# Reading a two-helix binder against an ester cyclase, one substitution at a time

The surface in question is a stretch of β-strands on the ester cyclase, greasy and aromatic in the middle and dotted with charged residues, plus a helix at one end. The binder is a small protein that lays two helices across it: helix 1 runs from the target's helix over the strands, and helix 2 lies alongside.

Target: MRMKNVKTMLASLALLCLVSCTDKSAKAVIEEQGKAESVQQAETLDAFYRRYIAAANARDLDAIAGMVSDDVIINGVKKKKEDSVGGFQYILDAVPDYEWKIEDLFTDGERIACRLTDTGTPTKTFLGNEPTGASISITEFASYRVRNGKFIEMWYLIDAAQVKEQLKK

Starting binder: DDDDDIVAFYREQLPAARNYADILIELGRRFAGDGDDGSDERRAARRALRRMLRDLLMFVRANAGDDDEDAEELMRRLRRELRRLQ

Every structure here is a computed model, and every change in binding was predicted, not measured. Each trial altered the working design, meaning the best one so far, and substitutions were kept only if the prediction improved.

## Across the strands: L157, F106, F141 and R111

Trial 1 paired Q13W with A48I. On helix 1, Q13 lay against target L157; on helix 2, A48 touched target F106. In the Q13W/A48I variant, predicted recognition of the target was about equal to that of the working design, so neither was kept. W13 only grazed L157, and I48 met target D104 instead of F106. The added bulk apparently moved contacts around without a clear net benefit.

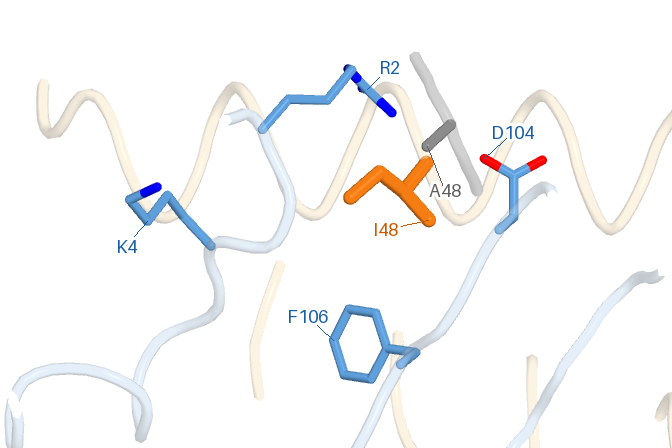
Close-up of A48I, with the old side chain gray, the new one orange, and target residues R2, K4, D104 and F106 blue. Each close-up shows one of several predicted models, with close polar atoms joined by dashes; some don't hold up in repeat predictions, and the text doesn't count them.

Trial 2 paired D1Q with Y20I. D1 had no steady target contact. Y20, mid-helix 1, covered target A113, C114, F141 and A142, and its side chain hydrogen-bonded to the backbone of C114. The predicted outcome, with the working design as the point of comparison, was a wash, and the design stayed as it was. I20 lost that hydrogen bond but still covered F141 and A142 and added L157, which may have compensated.

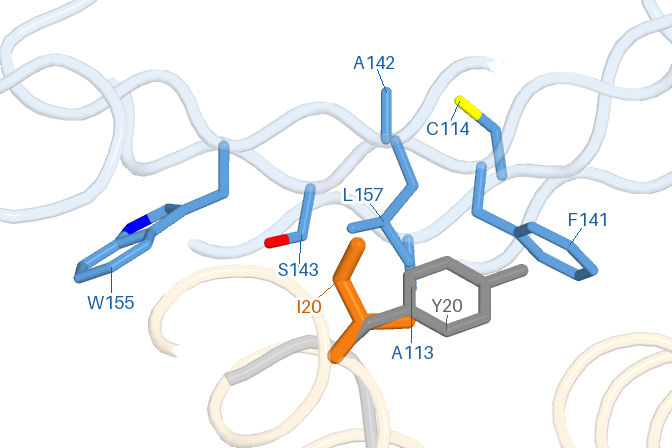
Y20I beside target residues A113, C114, F141, A142, S143, W155 and L157.

Trial 3 paired R18E with I23T, both on helix 1. R18 had no steady target contact, while I23 rested on target R111. The variant's predicted grip on the target tightened, and both substitutions were carried forward. T23 stayed on R111 and added a hydrogen bond to it; E18 still touched nothing steadily. The pair was never split, so the contacts can't say which change helped.

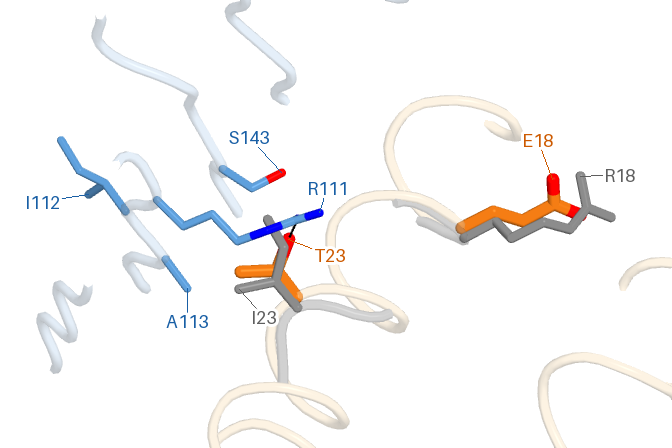
I23T and R18E, with target residues R111, I112, A113 and S143.

## From the target's helix to W155

Trial 4 paired I6L with L56K. I6, near the start of helix 1, sat against target A161 and K164; L56, on helix 2, sat against target F141. Predicted binding deteriorated badly versus the working design, and both were dropped. L6 shifted to A160 and A161, while K56 left F141, and nearby N63 lost its hydrogen bonds to the target. A charged lysine is probably a poor replacement for leucine beside an aromatic ring, though I6L may share the blame.

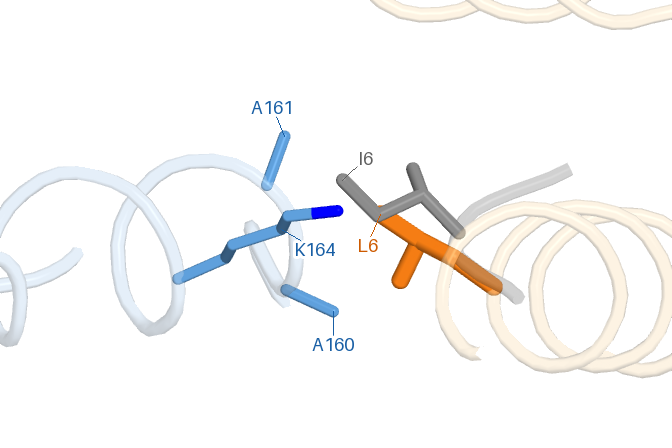
I6L beside target residues A160, A161 and K164.

Trial 5 paired A16V with Y20L. A16 touched target W155, and Y20 had its strand contacts plus the C114 hydrogen bond. Predicted binding by this variant trailed that of the working design, so neither was kept. V16 actually reached more of the target, including N75 and Y156. L20 kept F141 and A142 but lost A113, C114 and the hydrogen bond. That loss can't be the full explanation, since Y20I shared it and came out level.

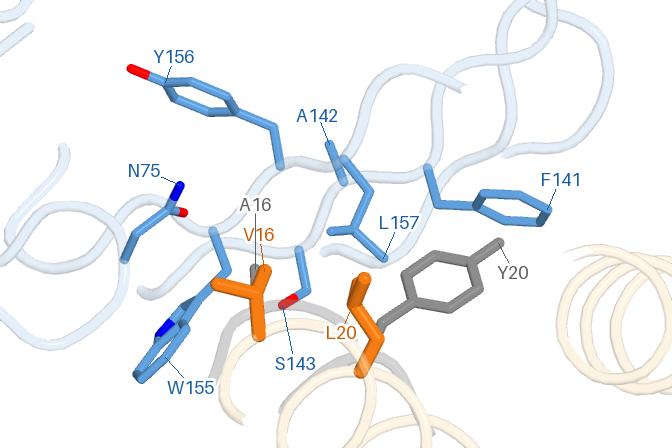
Y20L and A16V, with target residues N75, F141, A142, S143, W155, Y156 and L157.

## Around F106 and R115

Trial 6 paired A17G with M52W. A17 made slight contact with target L157; M52, central on helix 2, nestled among target D104, F106, A113 and C114. Predicted recognition of the target was far poorer than in the working design, which stayed unchanged. W52 gained a hydrogen bond to D104, but the binder's A45, A48 and L49 all came off F106. The likely problem is tryptophan's size crowding its neighbours, with A17G an unresolved contributor.

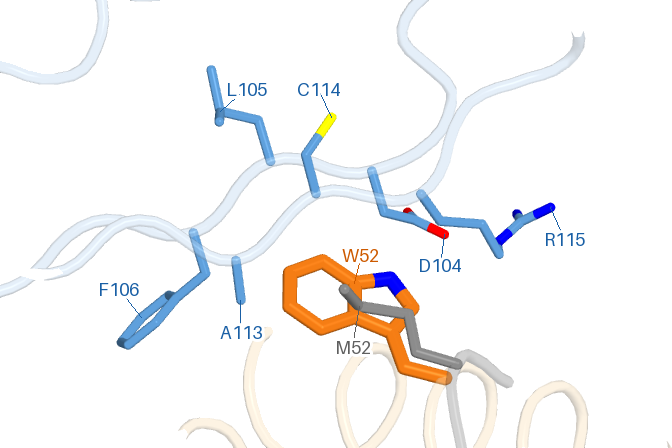
M52W beside target residues D104, L105, F106, A113, C114 and R115.

Trial 7 paired L49R with D55Q, both on helix 2. L49 lay on target F106; D55 touched F141 and formed a salt bridge with target R115. The predicted outcome against the working design was a loss, and both were discarded. R49 still met F106, and Q55 still touched R115 and F141, but without the salt bridge. Neutral glutamine can't replace aspartate's charge, a plausible part of the cost.

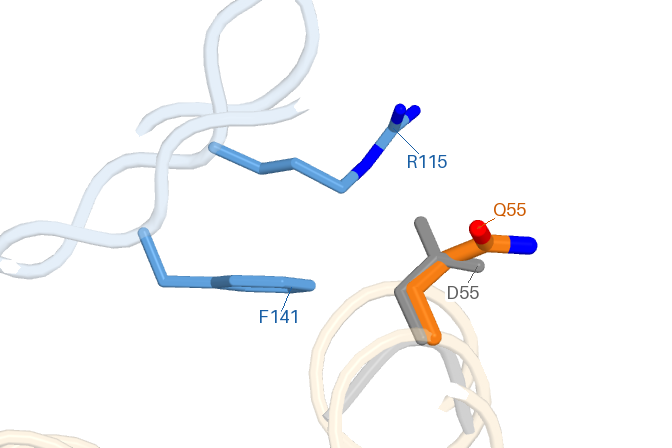
D55Q beside target residues R115 and F141, with the old binder laid onto the new pose.

## The outer ends: L127, A161 and D159

Trial 8 paired F9W with N63Y. F9, on helix 1, touched target L127 and A160; N63, on helix 2, hydrogen-bonded to target D159 and to the backbone of A161. The variant's predicted grip loosened, so the working design stood. W9 found no steady contact, perhaps because its larger ring didn't fit. Y63 kept the D159 hydrogen bond but lost the one to A161.

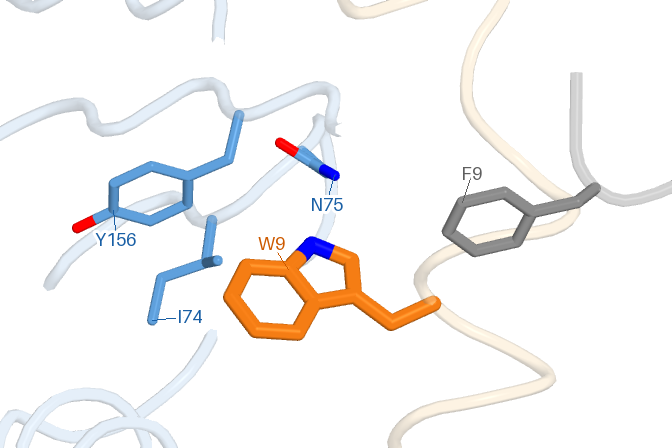
F9W beside target residues I74, N75 and Y156, with the old binder laid onto the new pose.

Trial 9 paired R51K with N63P, both on helix 2. R51 made a salt bridge with target D104, despite sitting near the like-charged R115; N63 had its two hydrogen bonds. Predicted binding deteriorated sharply versus the working design, and neither was kept. K51 preserved the salt bridge, whereas P63 touched nothing steadily. Proline's side chain has no polar group to replace asparagine's hydrogen bonds, which makes N63P the likelier culprit, though not a proven one.

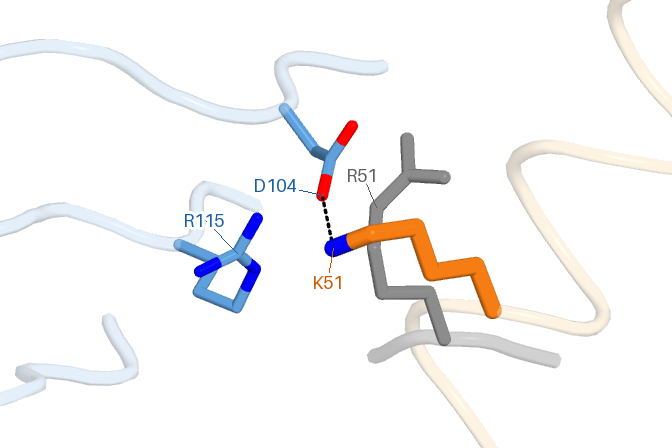
R51K beside target residues D104 and R115.

## R111 and F106 revisited

Trial 10 paired Y10F with T23V on helix 1. Y10 had no steady target contact; T23 touched and hydrogen-bonded to target R111. Predicted binding surpassed that of the working design, and both substitutions were carried forward. V23 gave up the hydrogen bond for light contact with R111, A113 and S143, and F10 remained without a partner. The contacts don't explain the gain, but they do suggest the R111 hydrogen bond was dispensable.

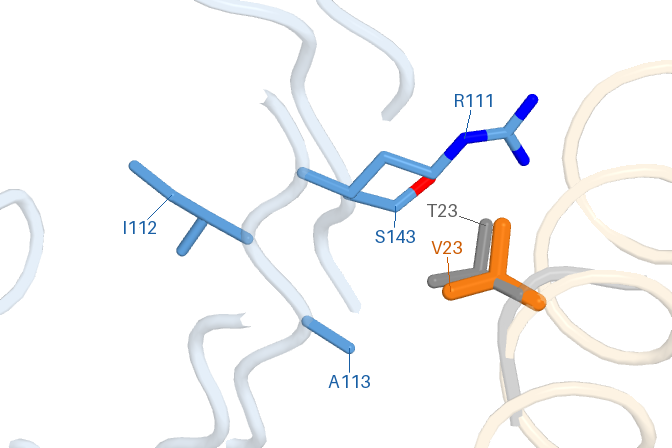
T23V beside target residues R111, I112, A113 and S143.

Trial 11 paired A48V with L49D, neighbours on helix 2 that both touched target F106. Predicted recognition was far poorer than in the working design, and both were dropped. V48 kept only a faint contact with D104, while D49 still met F106. Putting a negative charge against that aromatic ring is a plausible cause; the extra size at 48 is a weaker suspect, because the larger A48I had come out level.

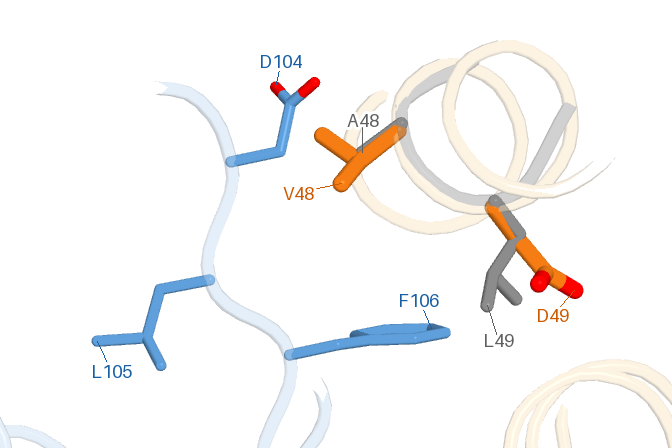
A48V and L49D beside target residues D104, L105 and F106, with the old binder laid onto the new pose.

## S143, W155 and the edge at T107

Trial 12 paired N19T with L56M. N19, on helix 1, hydrogen-bonded to target S143 and rested on W155; L56 lay on F141. The predicted outcome against the working design was a wash, so nothing changed. T19 kept W155 but lost the S143 hydrogen bond, while M56 held F141 and added L157. Those shifts may have cancelled out.

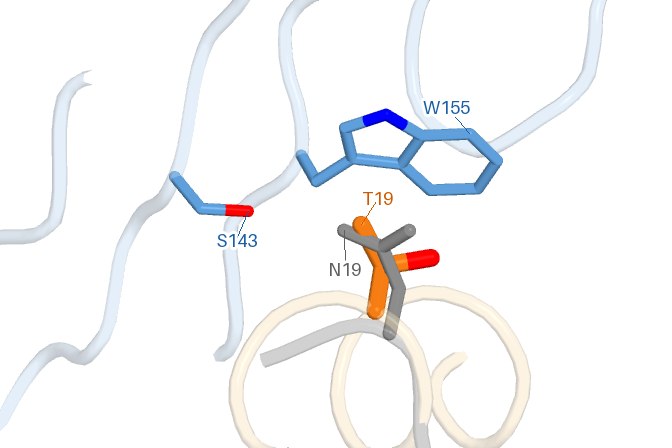
N19T beside target residues S143 and W155.

Trial 13 paired F31K, at the end of helix 1, with L49M. Both old residues lay on target F106. The variant's predicted grip tightened, and both substitutions were carried forward. K31 still touched F106 and its side chain added a hydrogen bond to the backbone of target T107; M49 also stayed on F106. Lysine's long chain and polar end plausibly serve both partners, though L49M may have contributed.

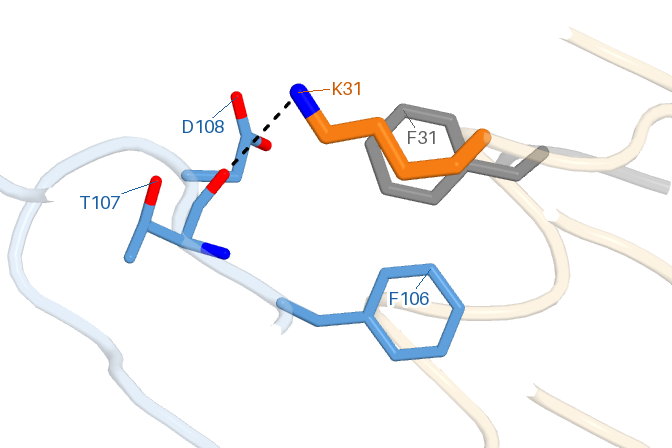
F31K beside target residues F106, T107 and D108.

## C114, D108 and L157

Trial 14 paired Y20F with L27M on helix 1. Y20 had its strand contacts and the C114 hydrogen bond; L27 ran along target F106, T107, D108, R111 and I112. Predicted binding deteriorated versus the working design, which stayed in place. F20 covered the same residues without the hydrogen bond, and M27 kept its contacts and added A113. Losing tyrosine's hydroxyl may have hurt, but the level result for Y20I keeps that uncertain.

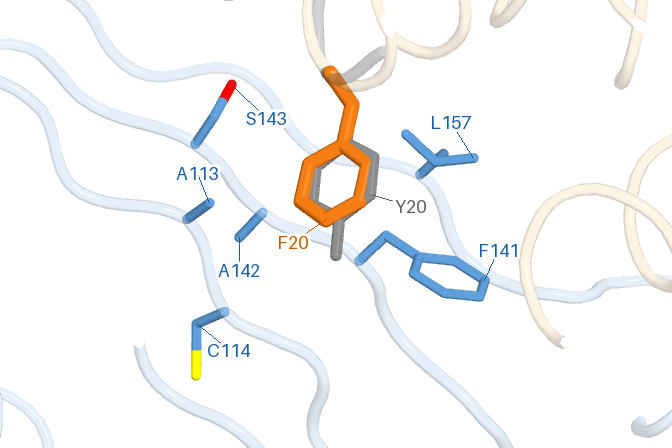
Y20F beside target residues A113, C114, F141, A142, S143 and L157, with the old binder laid onto the new pose.

Trial 15 paired A17F with G28M, also on helix 1. A17 sat against target L157, and G28 came only lightly near F106. Predicted binding trailed far behind that of the working design, and both were rejected. F17 still met L157, M28 had no steady contact, and the binder's L24 and K31 came off F106. Added bulk probably disturbed the fit, at one site or both.

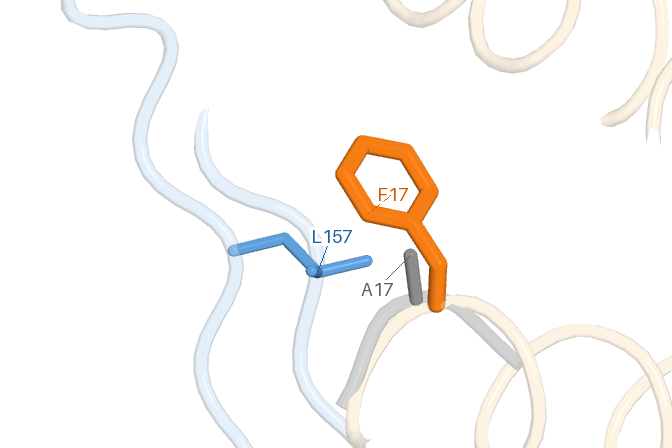
A17F beside target residue L157.

## F141, D159 and F106

Trial 16 paired F9A with F59M. F9 touched target L127 and A160; F59, on helix 2, covered F141, L157 and D159. Predicted recognition was about equal to that of the working design, so neither was adopted. A9 lost its contacts, while M59 kept all of F59's and added I158. Flexible, greasy methionine seems a workable stand-in here, perhaps offsetting the loss at 9.

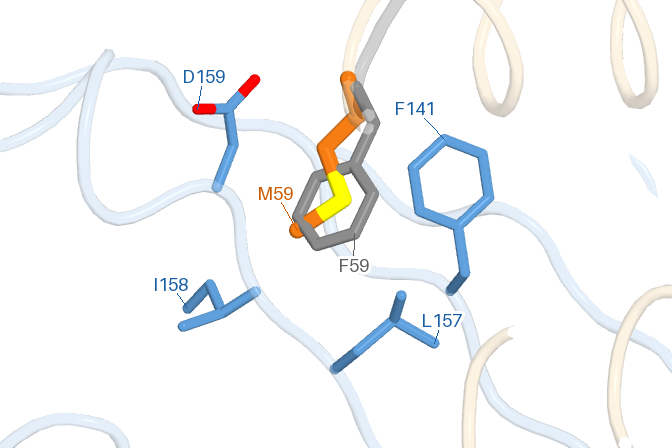
F59M beside target residues F141, L157, I158 and D159, with the old binder laid onto the new pose.

Trial 17 paired A45V with L56I on helix 2. A45 lay on target F106 and L56 on F141. The predicted outcome against the working design was a loss, and both were dropped. Each new residue kept its partner, but on helix 1 A17 came off L157 and Y20 lost its C114 hydrogen bond. The contacts at the substituted sites don't explain the result.

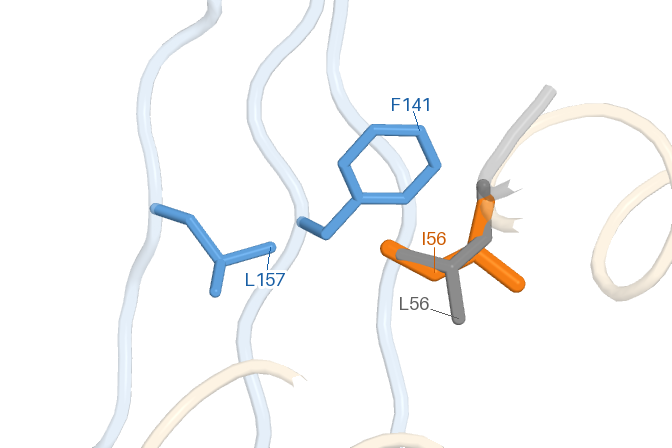
L56I beside target residues F141 and L157.

Trial 18 paired K31L with A45W. K31 touched target F106 and hydrogen-bonded to the T107 backbone; A45 lay on F106. The variant's predicted grip loosened, and the working design was kept. W45 stayed on F106, but L31 lost steady contact altogether. Leucine can't make lysine's side-chain hydrogen bond, a likely part of the cost, although A45W could also have hurt.

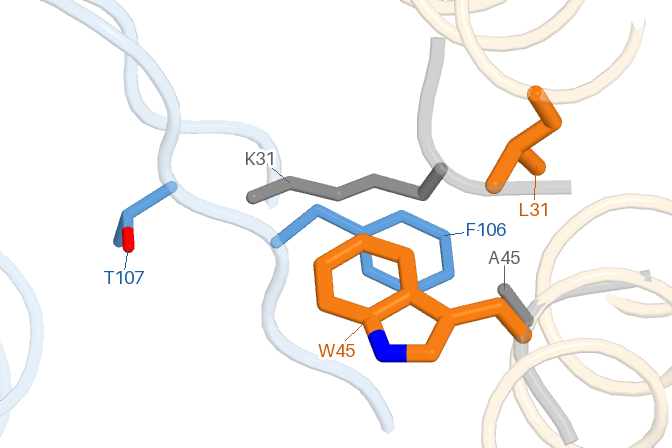
K31L and A45W beside target residues F106 and T107, with the old binder laid onto the new pose.

## The final design

The best design overall was the one formed by F31K and L49M. Relative to the start it carries Y10F, R18E, I23V, F31K and L49M, and its predicted binding is far better.

Final binder: DDDDDIVAFFREQLPAAENYADVLIELGRRKAGDGDDGSDERRAARRAMRRMLRDLLMFVRANAGDDDEDAEELMRRLRRELRRLQ

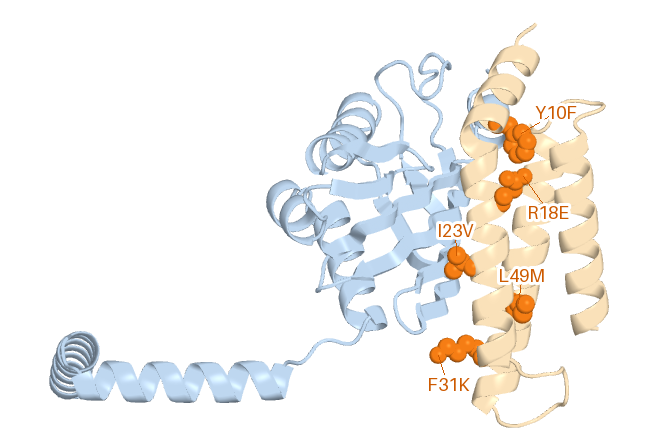
The whole final complex, with the target pale blue, the binder pale orange, and side chains that differ from the start shown as orange spheres.

## What this surface wants from a binder

The predictions favor an uncharged, greasy patch from helix 2 over target F106 and F141. Methionine suits positions 49 and 52. Leucine or methionine works at 56, while lysine there, or either charge tried at 49, came with losses. Small alanines at 17 and 45 look safest, since every replacement tried there was in a losing pair.

Around that patch, polar groups need matching partners: D55 for target R115, a positive charge at 51 for D104, N63 for D159 and the A161 backbone, and K31 for the T107 backbone. Position 23 favors valine over threonine, so an extra hydrogen bond isn't automatically an improvement.

Tyrosine remains the choice at 20, with some doubt because isoleucine came out level. Positions 9, 13, 19, 48 and 59 each tolerated at least one substitution. Above all, avoid tryptophan at 52 and proline at 63. Both came with large predicted losses, though always alongside a second change, so testing them singly would be worthwhile.